User: An aspartate sits on a helix of my target, a type II toxin-antitoxin system MqsR family toxin, in a site it shares with an arginine and some leucines. What suits a nanobody there?

Target: MVNEKWTPHTRLHVVKQLVLEGKVRTTGSALRYALAAGYREPVLQQMCDAILRLQPGDFYKSMTTLADHTIWQDVWHGHDGCMALYIKLTVIDDLLIVSYKEL

Starting nanobody: EVQLVESGGGLVRAGGSLRLSCAASLRFRFNSHTTVGWFRQDPGKEREFVAAISGSDGSTSYPDSVKGRFTISKDNARNAVYLQMNNLKPEDTAVYYCAVGASLTRDSRSYAYWGQGTQVTVSS

Advisor: Every structure and outcome here is computed, so each verdict reflects a prediction rather than an experiment. Numbering runs sequentially along each chain, not by an antibody scheme. Each mutant is compared with the template, the best design so far.

User: Would the S110A mutant, in CDR3, outcompete the starting nanobody for the target?

Advisor: The start has no reliable pose, so S110's contacts are unknown. Yes, plausibly it would, by a wide predicted margin. A110 rests against target D49, the aspartate you mention, where a methyl may be easier to bury than a hydroxyl. This becomes the template.

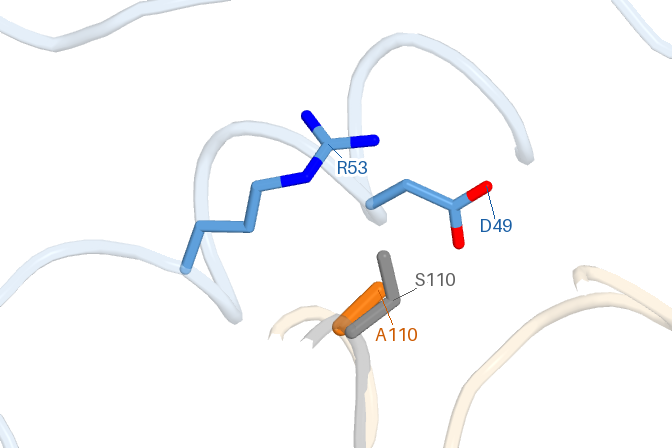
S110A is shown with target D49 and R53, the old side chain gray, the new orange and target residues blue. The close-ups each come from a single predicted structure, whose polar contacts are dashed; the text goes by what most predictions agree on, which may be fewer bonds.

User: Does S103K, also in CDR3, strengthen binding?

Advisor: S103 hydrogen-bonds to target D49. No, predicted binding gets far weaker, with no dependable pose. Lysine's charge suits aspartate, but its length probably doesn't fit.

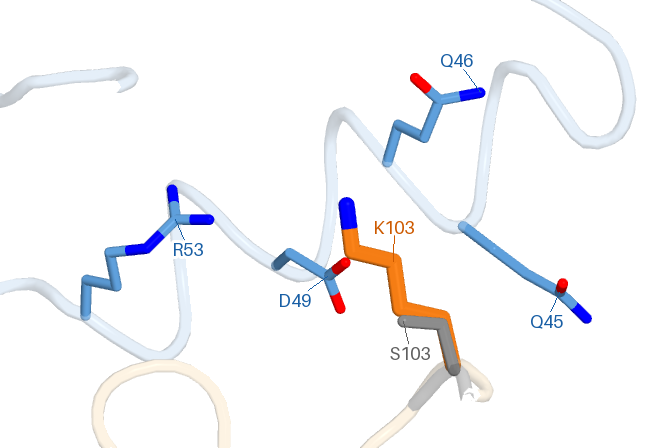
S103K is overlaid on the template's pose beside target Q45, Q46, D49 and R53.

User: With Y113N in CDR3, is binding tightened or loosened?

Advisor: Y113 lies against target L20. Tightened, by the look of the prediction. N113 only grazes target Q17 and L20, while binder T105 gains contact with D49, so removing the ring may let the loop resettle. Y113N is kept.

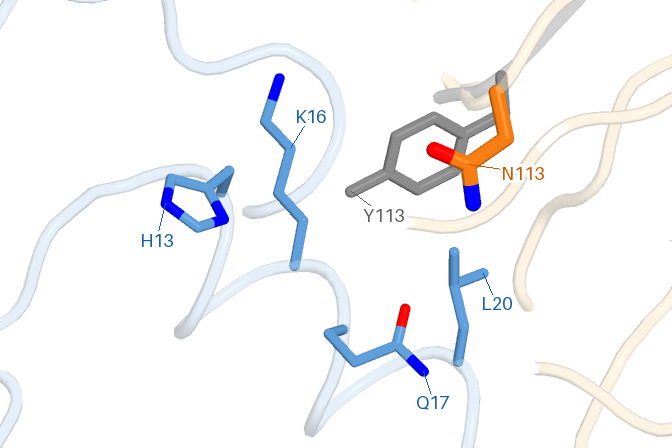
Y113N appears with target H13, K16, Q17 and L20.

User: So if I introduce R27Q in CDR1, does binding go down?

Advisor: R27 has no lasting target contact. No, predicted binding holds steady, presumably because glutamine makes none either. The template keeps R27.

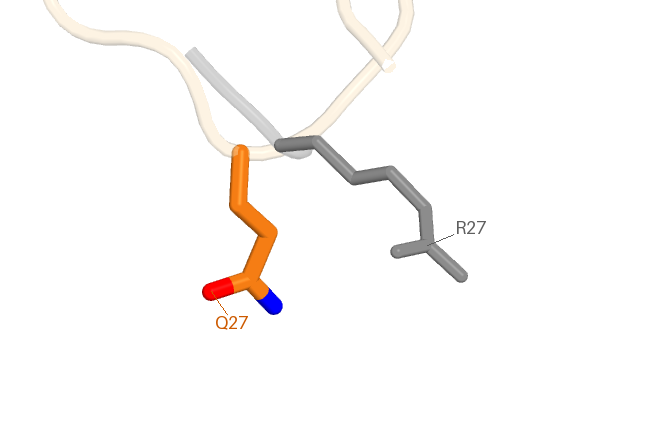
R27Q has no target residue near enough to draw.

User: Tell me what A102H in CDR3 does to affinity.

Advisor: A102 brushes target V19, Q45, C48, D49 and L52. The mutation lowers predicted affinity sharply and leaves no credible pose. A ring likely overfills this enclosed spot.

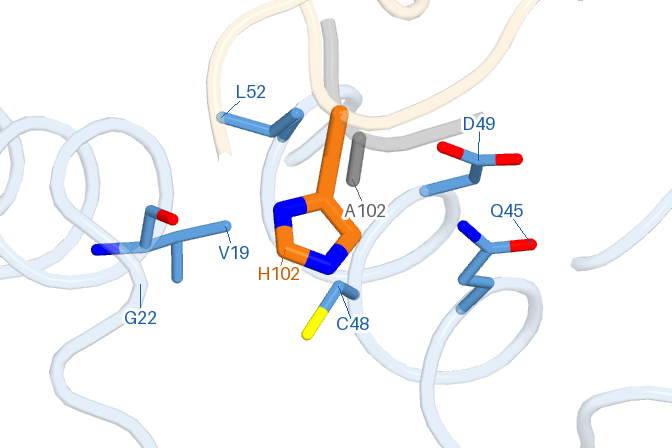
A102H appears among target V19, Q45, C48, D49 and L52.

User: Would A102T+A110F outcompete the template?

Advisor: A102 occupies that same spot, and A110 meets target D49 and R53. No, it is predicted to lose badly, with no settled pose. Both side chains grow, suggesting crowding, but neither can be blamed alone.

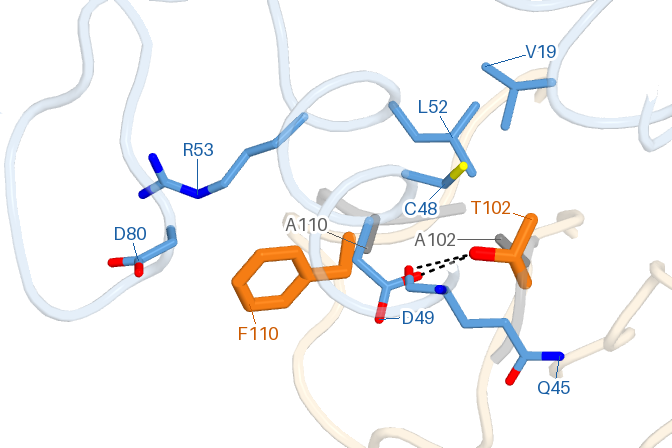
A102T+A110F appears with target V19, C48, D49, L52 and R53.

User: Does T34Y+D107E strengthen binding?

Advisor: T34 in CDR1 contacts target L20, and D107 in CDR3 forms a salt bridge with target R53. No, modelled binding gets much weaker, and the pose becomes uncertain. Tyrosine's bulk, glutamate's extra reach or both could be responsible.

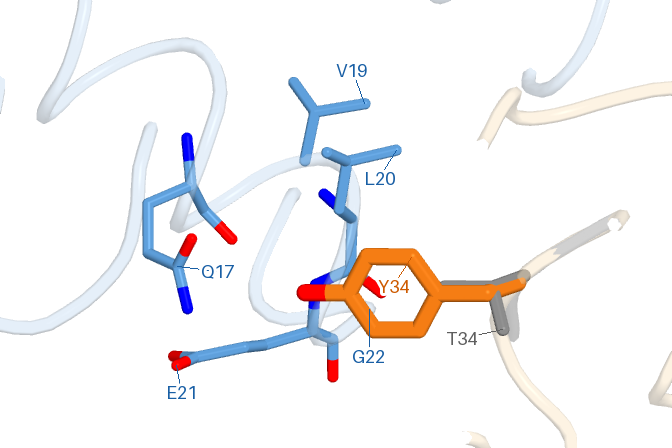
T34Y is overlaid on the template's pose near target L20, E21 and G22.

User: With T34S+S56R, is binding tightened or loosened?

Advisor: T34 leans on target L20, while S56 in CDR2 has no steady partner. Tightened, going by the prediction. S34 just skims L20, R56 lies against target P42, and binder F28 gains contact with target E21. Extra room in CDR1 or arginine's reach might help, and both mutations join the template.

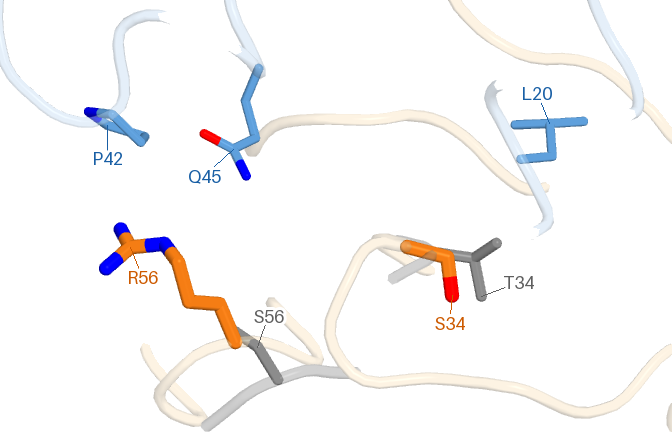
T34S+S56R appears with target L20, P42 and Q45.

User: So if I introduce S34Y, does binding go down?

Advisor: S34 has only that light touch on target L20. Yes, predicted binding drops steeply. Y34 presses against target L20 and E21 and hydrogen-bonds to their backbone, but binder F28 loses both residues and binder N31 loses its bond to L20's backbone. The ring seems to displace its neighbors.

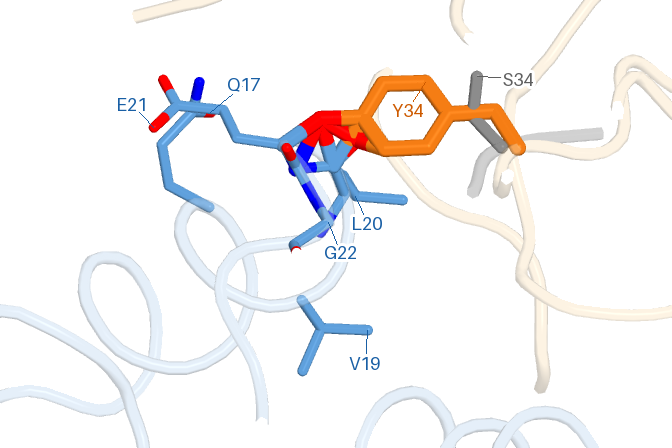
S34Y appears with target Q17, V19, L20, E21 and G22.

User: Tell me what R56S+N113Y does to affinity.

Advisor: R56 contacts target P42, and N113 grazes target Q17 and L20. Reverting both greatly lowers predicted affinity. S56 scarcely reaches target Q45. Y113 meets L20 and hydrogen-bonds to the backbone of target H13, a residue binder E1 now contacts too. However, binder F28 loses target E21 and binder T105 loses target D49. Given the earlier Y113N result, tyrosine probably bears some of the cost.

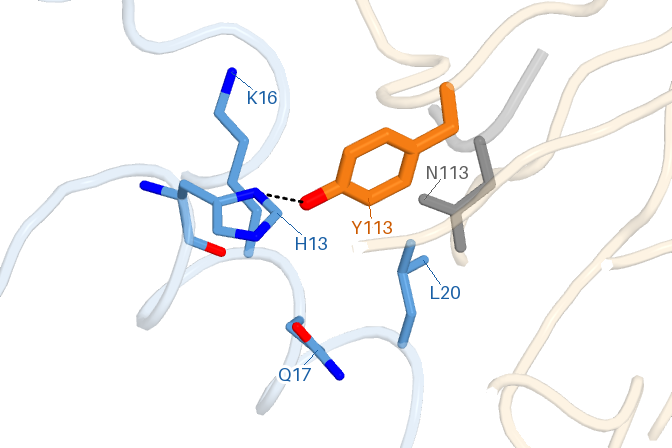
N113Y appears with target H13, K16, Q17 and L20.

User: Would the T105S mutant, in CDR3, outcompete the template?

Advisor: T105 sits against target D49. No, it is expected to lose. Serine hardly reaches D49, suggesting that threonine's methyl supplies useful packing.

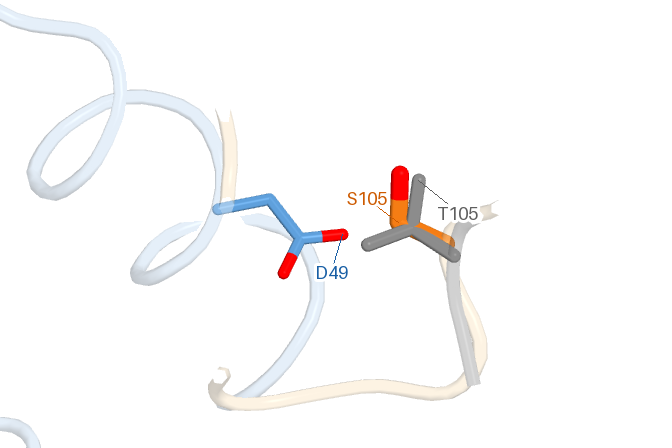
T105S appears beside target D49.

User: Does S34N strengthen binding?

Advisor: S34 skims target L20. No, predicted binding stays about the same. N34 gains a hydrogen bond to L20's backbone as binder N31 loses its own, apparently an even trade. The template keeps S34.

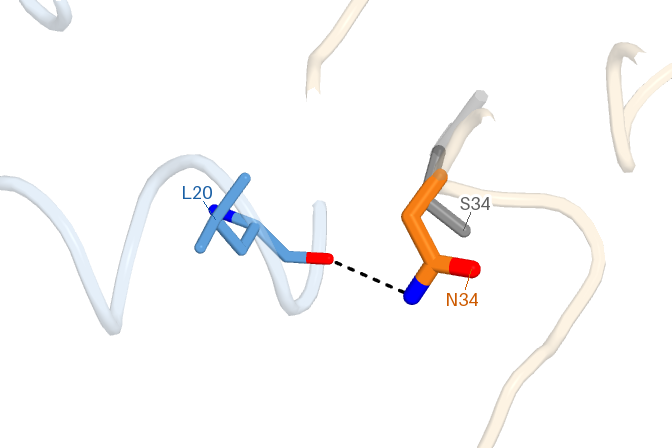
S34N appears beside target L20.

User: With A102K, is binding tightened or loosened?

Advisor: In this template, A102 nestles against target C48. Greatly loosened, by the look of the prediction, and no clear pose emerges. Like histidine, lysine is probably too large here.

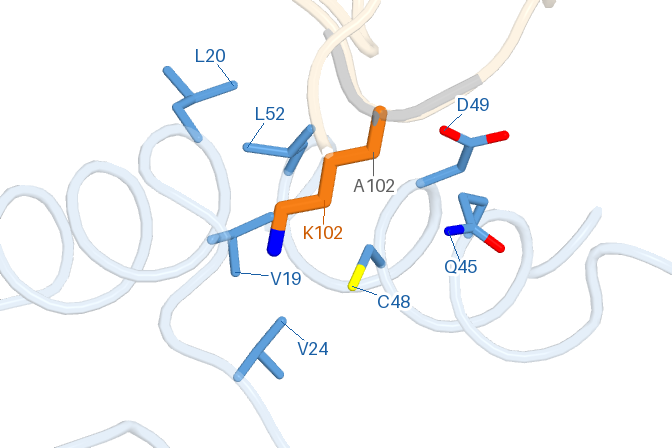
A102K is overlaid on the template's pose among target V19, Q45, C48, D49 and L52.

User: So if I introduce D107K, does binding go down?

Advisor: D107 pairs with target R53. Yes, computed binding drops heavily, leaving no trustworthy pose. Reversing the charge likely turns attraction into repulsion.

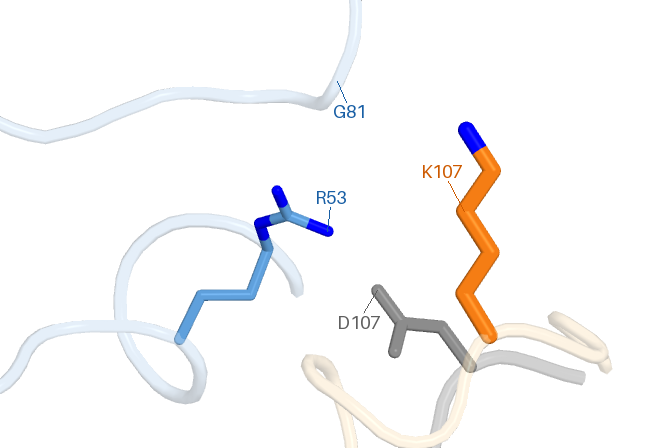
D107K appears with target R53 and G81.

User: Tell me what F28H+D107Q does to affinity.

Advisor: F28 in CDR1 covers target L20 and E21, and D107 bridges to target R53. The pair lowers predicted affinity severely, with the pose unresolved. Histidine is less hydrophobic and glutamine is uncharged, so either could be costly.

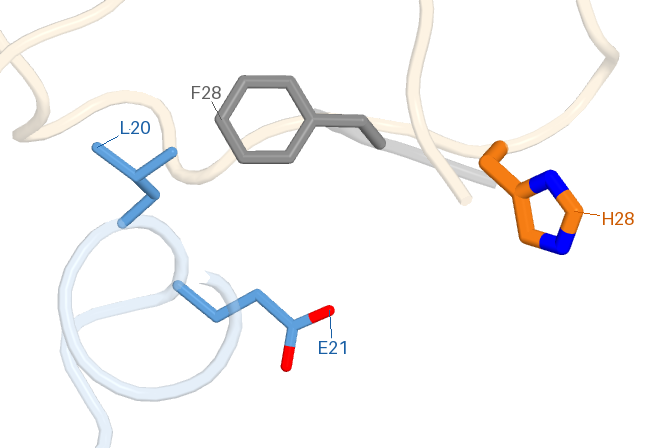
F28H is overlaid on the template's pose beside target L20 and E21.

User: Would S103R outcompete the template?

Advisor: S103 still hydrogen-bonds to target D49. No, it is predicted to lose by far, without a convincing pose. As with lysine, a complementary charge seems unable to make up for the bulk.

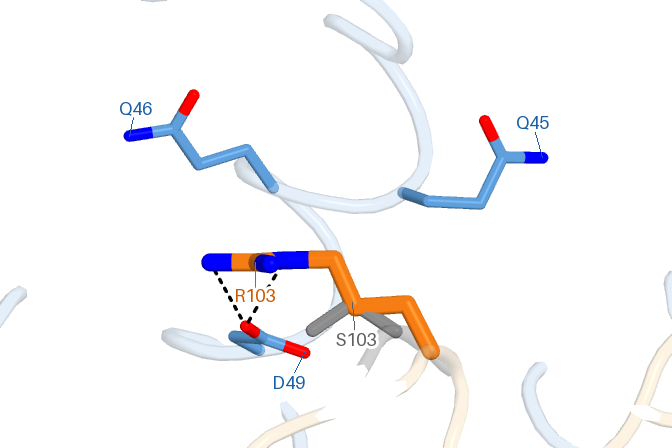
S103R appears with target Q45, Q46 and D49.

User: Does A110W strengthen binding?

Advisor: A110 rests on target D49. No, modelled binding gets far weaker, and the nanobody cannot be placed reliably. Tryptophan probably needs much more room than this position offers.

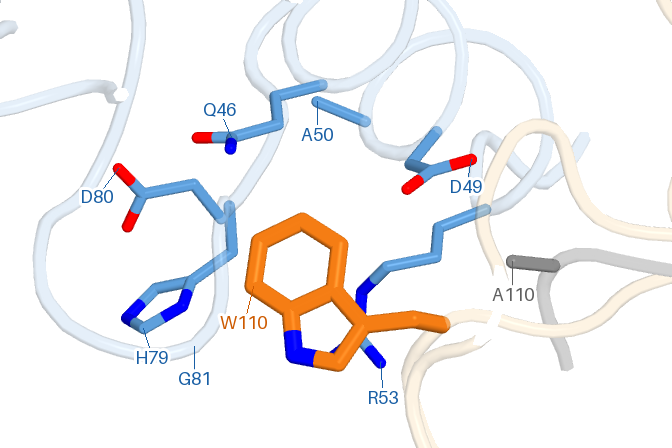
A110W appears with target D49, A50, R53, H79 and D80.

User: Which design comes out best, and what does this target want?

Advisor: The best carries T34S+S56R+S110A+Y113N. It is predicted to bind far better than the start, with moderate confidence in its interface.

Final nanobody: EVQLVESGGGLVRAGGSLRLSCAASLRFRFNSHSTVGWFRQDPGKEREFVAAISGRDGSTSYPDSVKGRFTISKDNARNAVYLQMNNLKPEDTAVYYCAVGASLTRDSRAYANWGQGTQVTVSS

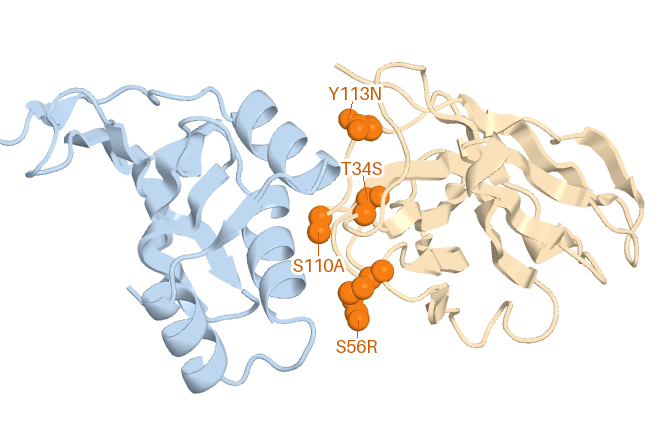
The final complex shows the target in pale blue and the binder in pale orange, with mutated side chains as orange spheres.

The predictions favor compact CDR3 side chains around target D49: serine at 103 to hydrogen-bond with it, threonine at 105 and alanine at 110 to pack against it, and alanine at 102 against neighboring C48. They also favor aspartate at 107 to pair with target R53, which binder R109 contacts as well.

Around target L20, the modelled interface uses binder F28 and V100 for hydrophobic packing and N31 for a backbone hydrogen bond, while binder H33 and R56 meet target G22 and P42 respectively. Asparagine is preferred over tyrosine at 113, and serine or asparagine suits 34, though the benefits of S34 and R56 are never separated.

The predictions disfavor bulk at binder positions 102, 103 and 110, a positive charge at 107, and tyrosine at 34, whose new contacts come at its neighbors' expense.